# Fitting a minibinder to a hemerythrin-like protein

The binder covers a helical surface of a hemerythrin-like domain-containing protein from Acidobacteriota, where nonpolar side chains lie among charged ones. It has 90 residues and meets this surface with its first and third helices.

Target sequence: MEFVEWTEKYTVGNPLIDAYHHIFFQMVTEFRRAMAEEQPPPMEDRIEFLVDYTLMHFDSEERWMAKVGYPDLEAHKEVHQNFRERMKELQRRYKHEPGSVTAEEVLYLVQDWFGHHILGTDMEFKGYGNPG

Starting binder: MEFFFEFFLSFLEFLKKYFAKKSGDSDKLEKIFKKLKKKFKKEYNELMKKAKKGGGEDKRDIKSELRKLFRKTIEELFEEIFEIIEEENQ

Predicted complex (target, then binder):
Amino acid sequence: MEFVEWTEKYTVGNPLIDAYHHIFFQMVTEFRRAMAEEQPPPMEDRIEFLVDYTLMHFDSEERWMAKVGYPDLEAHKEVHQNFRERMKELQRRYKHEPGSVTAEEVLYLVQDWFGHHILGTDMEFKGYGNPG
Amino acid sequence: MEFFFEFFLSFLEFLKKYFAKKSGDSDKLEKIFKKLKKKFKKEYNELMKKAKKGGGEDKRDIKSELRKLFRKTIEELFEEIFEIIEEENQ
């Protein structure tokens, strides 16, 4: 599995959205570091926090898009809803089907899906509402 | 449950450092973080006190309340920081 780090290619131009995105990548890095310790912490609650953080980000992004009148808001919400459902199922597997997925696999899949979402669908609003 | 308290406080310190690089108004930033950290500590302590007195009340309910508290704190923080950053971009 190949994890990635935040770079400027993920920037969409809204400082708060960019902060949510950047911090997400940093959380994945910190959780992987914790898993590599001699006595790794329990990962279930960290995974739950990562998922909750991502859901909070989607809500914040949708509120911003509504506030600025972004014309493709409803299509973007559908993409977010698909992602919510995928994350819920992955979290359910991790919690209730031991051995079906590891904590590292969960972190990778959520980061991979989130990163592709940023570089794809979120890039469609890059610079929208930007005065400059 | 106790590691979540220290984890979350560490996470708030991380956010403070992150936004210090993004905002020129360090006084407003410091006040927001101080206020929200104090509020979080108070509400967390109230939840833990309730859990201890509950005498075996469902620990899943307390975990759910902690997640709501984390979410609320993060959302309030980002909303207040958003206002600062928007003012700087005027």

Every structure and outcome here reflects a computational prediction, and none was measured in a laboratory. Each step changes the best design so far and is compared with it.

## Step 1: E79->K

E79->K leaves predicted binding about the same: true or false? False; it is far worse. Binder E79, in helix 3, has no steady target contact, yet with lysine there the complex cannot be modelled with confidence. Repulsion from target R63 is conceivable, but the contacts do not explain the loss. E79 stays.

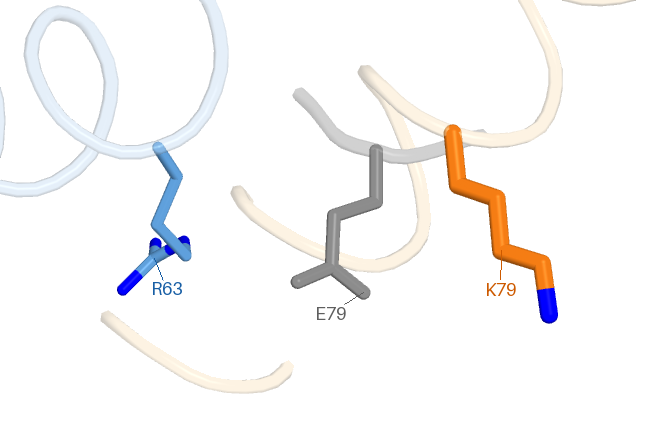
E79->K beside target R63, with the old side chain gray, the new one orange and the target's residues blue. Throughout, dashed lines are the polar contacts of just the one model drawn; the discussion ignores those that don't recur across predictions.

## Step 2: F11->N + F14->W + L15->A + E30->K

What do these changes do to predicted affinity? They lower it and are discarded. In helix 1, F11 rests on target I23, M27 and F49, whereas asparagine reaches only I23, and A15 loses I23 altogether. W14 hydrogen-bonds to target H22 as the binder shifts, while binder position 30 stays off the interface. Lost nonpolar contact may outweigh the new bond.

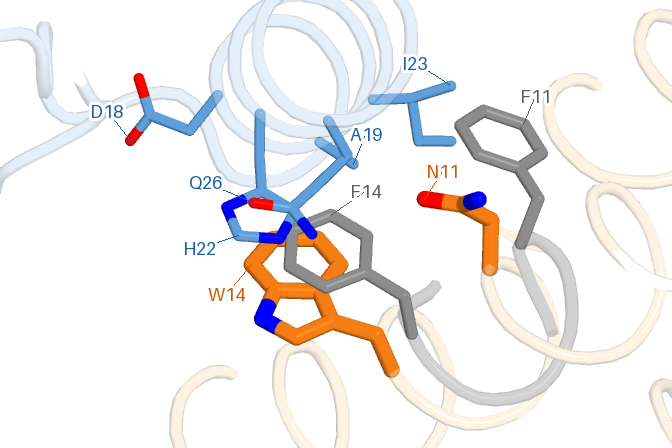
F11->N and F14->W near target H22, I23 and Q26, with the old binder laid onto the new pose.

## Step 3: F7->Y + R71->G + I74->M + F82->Y

Should this variant be expected to gain binding? No, it is predicted to lose binding and is dropped. Y7 trades target F31 for M27, and Y82 leaves target L16 for W64 and K67. Binder positions 71 and 74 both give up their hold on target M56, which plausibly loosens helix 3.

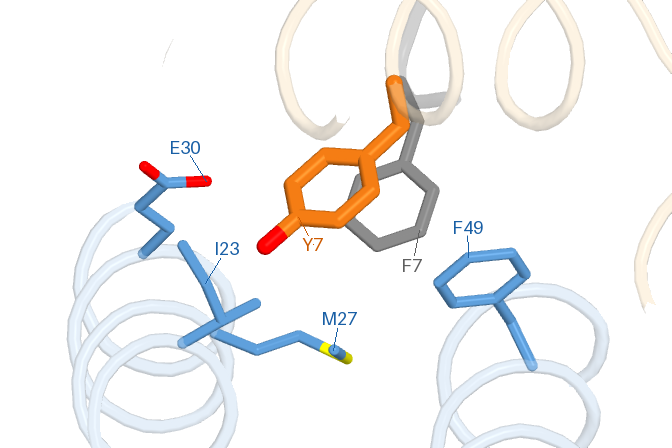
F7->Y near target M27 and F49, with the old binder laid onto the new pose.

## Step 4: E75->R

Were the binder to carry E75->R, how would it fare? Better, by prediction, and the change is kept. This helix 3 glutamate only grazes target M56, and the arginine sits near target R63. Like charges ordinarily repel, so the contacts leave the gain unexplained.

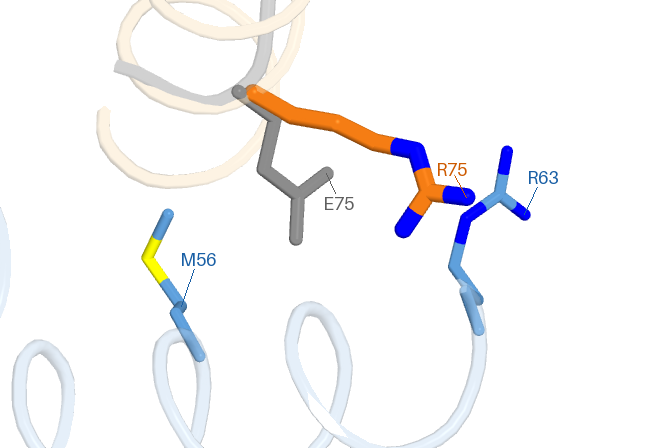
E75->R beside target M56 and R63.

## Step 5: E2->K + F7->H + L15->F + F82->V

Is it true that this variant should bind about as well as the best design so far? No; it is predicted to bind far worse and is set aside. H7 hydrogen-bonds to target R46 but loses F49, perhaps a poor trade for a nonpolar contact. F15 and V82 keep target I23 and L16 respectively, and position 2 makes no steady contact. Binder K63 also loses its salt bridge to target D45.

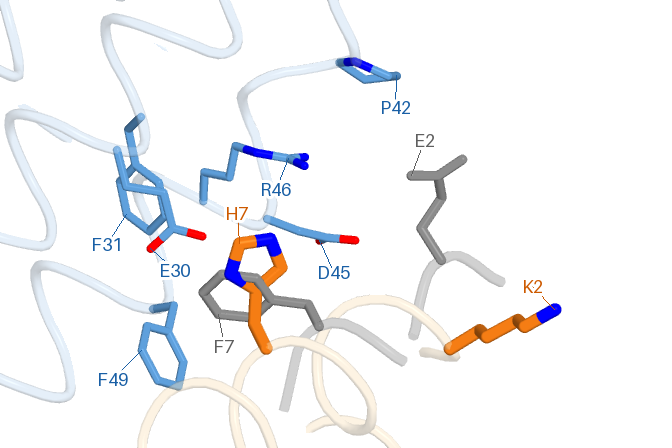
F7->H and E2->K, with target F31, D45, R46 and F49.

## Step 6: F11->K + D61->K + R71->L + F82->H

How does predicted affinity respond? It rises, and all four changes carry forward. The binder shifts, and K11 gives up some nonpolar contacts but keeps target I23, hydrogen-bonds to Q26 and forms a salt bridge with E30. Lysine suits such a border, having a greasy stem and a charged tip.

L71 swaps arginine's salt bridge with target D52 for packing across F49, D52, Y53 and M56. H82 adds a hydrogen bond to target K67, and K61 has no steady partner. No single change can take the credit.

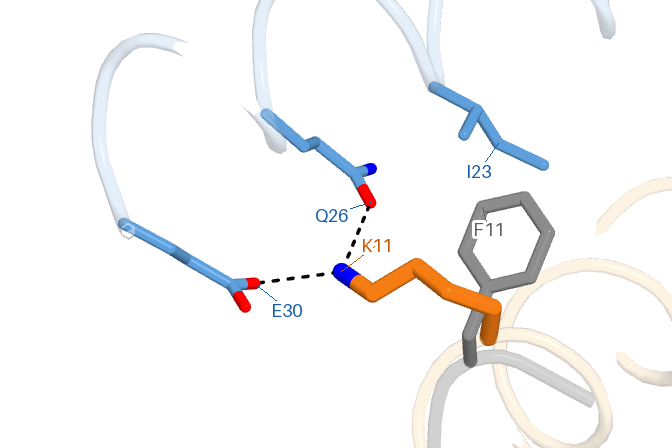
F11->K with target I23, Q26 and E30, the old binder laid onto the new pose.

## Step 7: F14->R + Y18->L + R67->L + I74->V

Does this count as a predicted gain in binding? No, it is a large loss, and nothing is kept. Leucine cannot replace binder R67's salt bridges to target E48 and D52. R14 loses target I23 and Q26, L18 loses the hydrogen bond to target P15's backbone, and V74 falls short of target M56. Both helices give up contacts, and the pose moves.

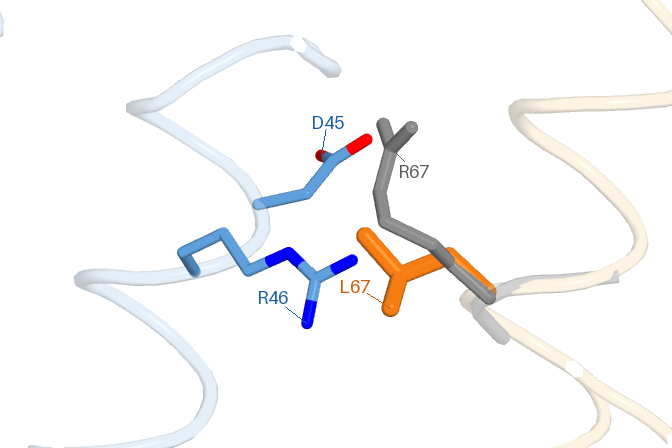
R67->L near target D45 and R46, with the old binder laid onto the new pose.

## Step 8: F14->W + K21->G + I85->L

How would a binder with these changes compare? It is predicted to bind better and becomes the best design so far. W14 meets the same target residues as phenylalanine, H22, I23 and Q26, possibly covering them more fully. L85 settles against target P15, which isoleucine only brushes. Position 21 stays clear of the target.

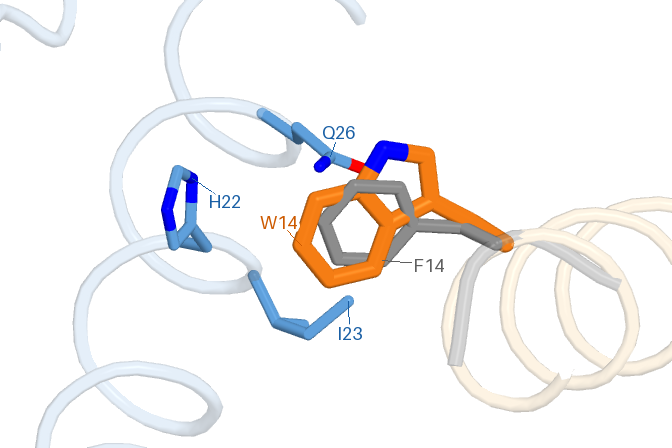
F14->W against target H22, I23 and Q26.

## Step 9: L15->I + R67->Q + L71->K

Predicted binding holds steady with these changes: true or false? False; it weakens, and they are dropped. I15 keeps target I23, but neutral Q67 loses the salt bridges to target E48 and D52. K71 retains only target M56 from leucine's patch. Either helix 3 loss could be responsible.

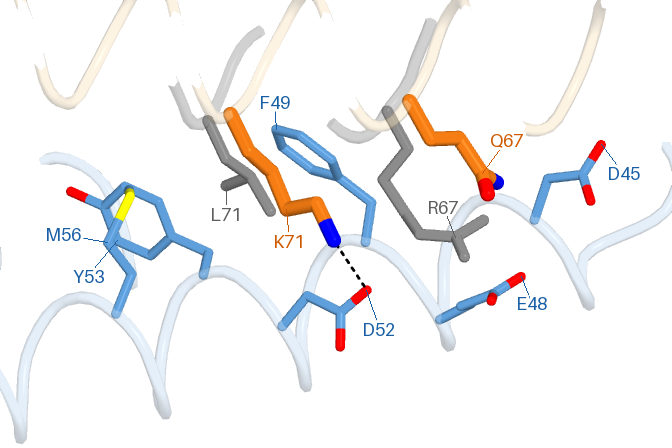
R67->Q and L71->K, with target E48, F49, D52, Y53 and M56.

## Step 10: F3->P + L15->F + L71->H + F78->L

What happens to modelled affinity? It falls sharply, so the variant is discarded. P3 loses target F31 and scarcely reaches R46, while L78 loses target L16 and A19. F15 adds target A19, and H71 keeps leucine's partners. Removing aromatic rings at both ends of the interface may be the cost.

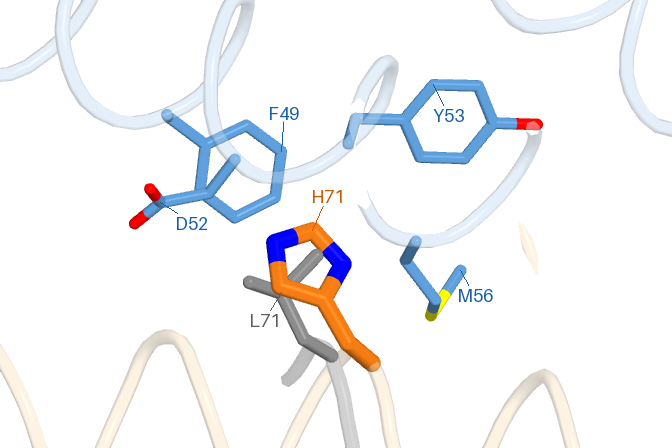
L71->H against target F49, D52, Y53 and M56.

## Step 11: F7->R + F19->V + K63->L + F78->H

Is this variant expected to gain binding? No, it is predicted to lose a great deal and is not kept. R7 leaves target M27, E30 and F49 for Q26, and the smaller V19 loses target P15, L16 and A19. L63 cannot form a salt bridge with target D45, while H78 trades target A19 for S60. Nonpolar coverage and charge pairing both appear to suffer.

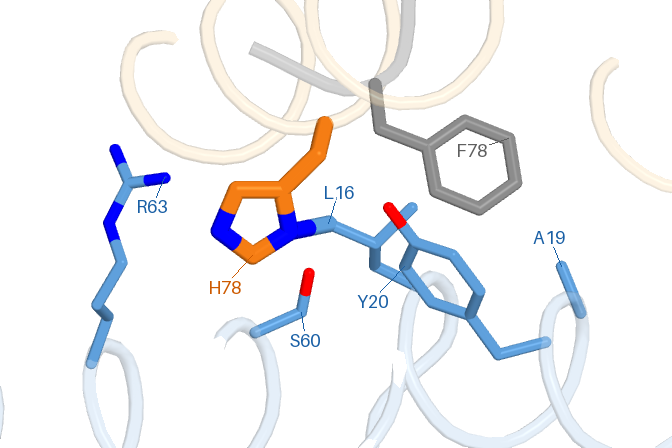
F78->H near target L16, A19, Y20 and S60.

## Step 12: F3->Q + Y18->L + L71->V + H82->Q

Were the binder to take these changes, how would it do? Far worse, by prediction, so they are left behind. Q3 hydrogen-bonds to target R46 but loses F31. L18 and Q82 lose hydrogen bonds to target P15 and K67 respectively. V71 seems too short to reach target F49 and Y53, and binder K11's salt bridge also disappears.

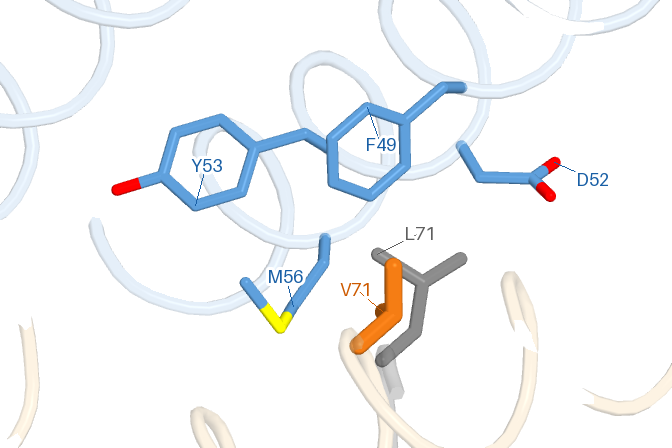
L71->V beside target F49, D52, Y53 and M56.

## Step 13: W14->S

W14->S should bind about equally well: true or false? False; predicted binding is weaker, and W14 stays. Serine hydrogen-bonds to target Q26 but gives up the ring's packing on H22, I23 and Q26. Since this change comes alone, it suggests that broad coverage here is worth more than a hydrogen bond.

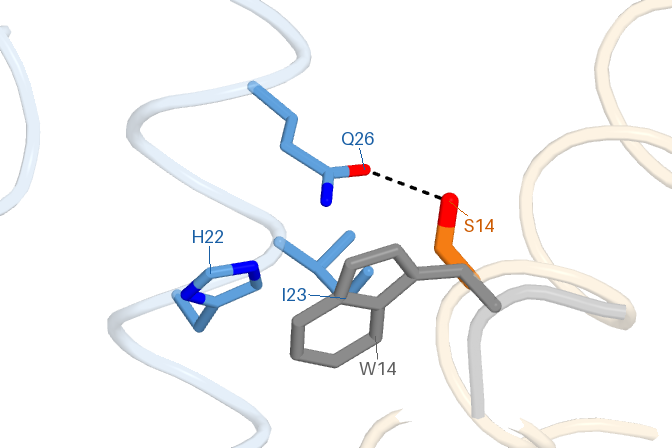
W14->S beside target H22, I23 and Q26.

## Step 14: F7->L + L12->M + K35->R + F70->L

What do these changes do to computed affinity? They raise it and are all kept. L7 still rests on target M27 and F49 but no longer on the charged E30, and L70 keeps target F49. M12 and R35 make no steady target contact. Two leucines may fit around that ring more comfortably, though the contacts show no clear cause.

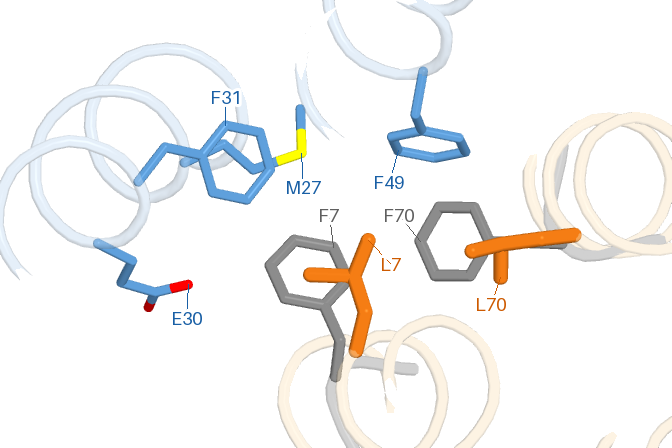
F7->L and F70->L, with target M27, E30, F31 and F49.

## Step 15: L15->F + F19->L + L71->M

Should this be considered a gain in predicted binding? No, it is a large loss, and the variant is dropped. M71 keeps leucine's partners, but F15 moves from target I23 to A19, and L19 loses target P15, L16 and A19. Helix 1 is the likelier source of trouble.

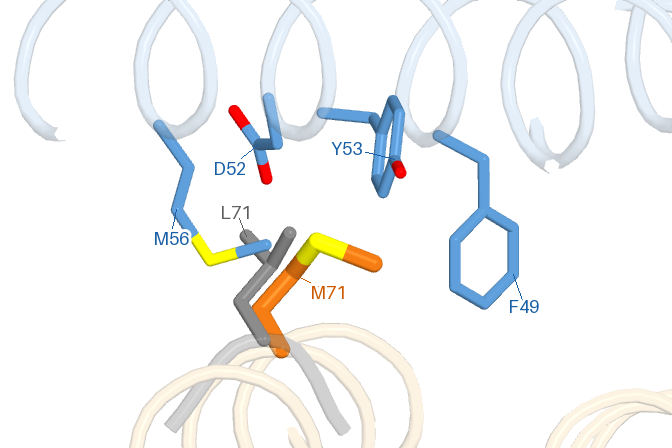
L71->M against target F49, D52, Y53 and M56.

## Step 16: F4->Y + K22->E + L71->Y + E86->P

How would this variant fare against the best design so far? It is predicted to do worse and is not adopted. Y4 and Y71 add hydrogen bonds to target D45 and D52 respectively, but Y71 loses target Y53. E22 still touches target P15, and P86 loses a faint contact with target K67. Proline may also disturb the end of helix 3.

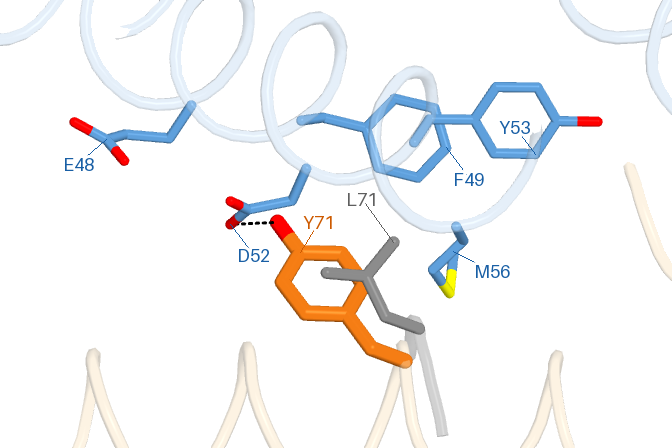
L71->Y with target F49, D52, Y53 and M56.

## Step 17: F4->D + R67->N + R75->E + F78->V

Is it true that predicted binding is unchanged here? No; it weakens, and the changes are discarded. D4 loses target D45, perhaps through repulsion, and N67 loses the salt bridges to target E48 and D52. V78 trades target A19 for L16. E75 gains a salt bridge with target R63, although step 4 favors arginine at this position.

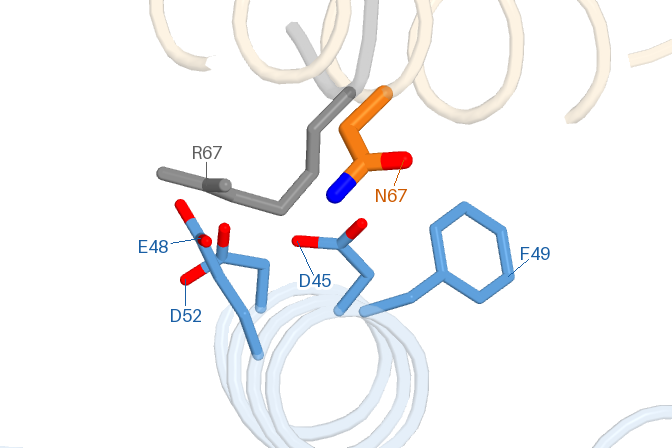
R67->N near target D45, E48, F49 and D52.

## What this target wants from a binder

The best design overall comes from step 14 and carries the changes of steps 4, 6, 8 and 14. It is predicted to bind far better than the start, with a confidently modelled interface.

Final binder: MEFFFELFLSKMEWLKKYFAGKSGDSDKLEKIFKRLKKKFKKEYNELMKKAKKGGGEDKRKIKSELRKLLLKTIRELFEEIHEILEEENQ

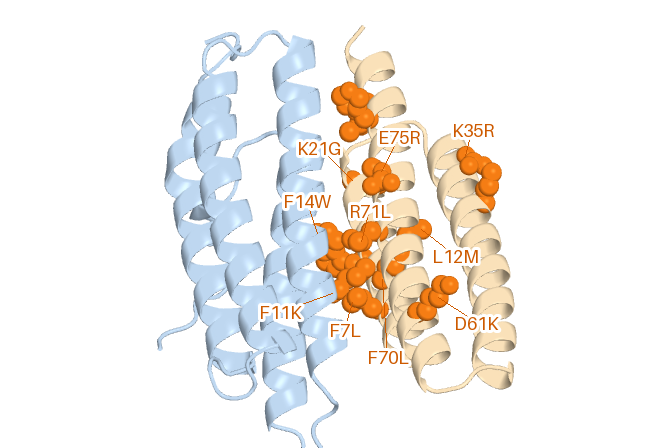
The final complex, with the target pale blue, the binder pale orange and side chains that differ from the start as orange spheres.

The predictions favor leucines at binder positions 7, 70 and 71 around target F49, with L71 also spanning Y53 and M56. They favor aromatic rings at binder positions 3, 14, 18, 19 and 78, covering target F31, the H22 and I23 patch, and the stretch from P15 to Y20. Binder L15 and L85 add packing on target I23 and P15 respectively.

Among charges, they favor binder K11, K63 and R67 facing target E30, D45 and the E48 and D52 pair. Binder E79 pairs with target R63 in the final model, and R75 is preferred for no evident reason.

The predictions argue against reversing the charge at 79, neutralizing 67, shrinking the rings at 14 and 19, or trading broad packing for a lone hydrogen bond. Only positions 14, 75 and 79 are tested alone, so the other preferences are inferences from grouped changes.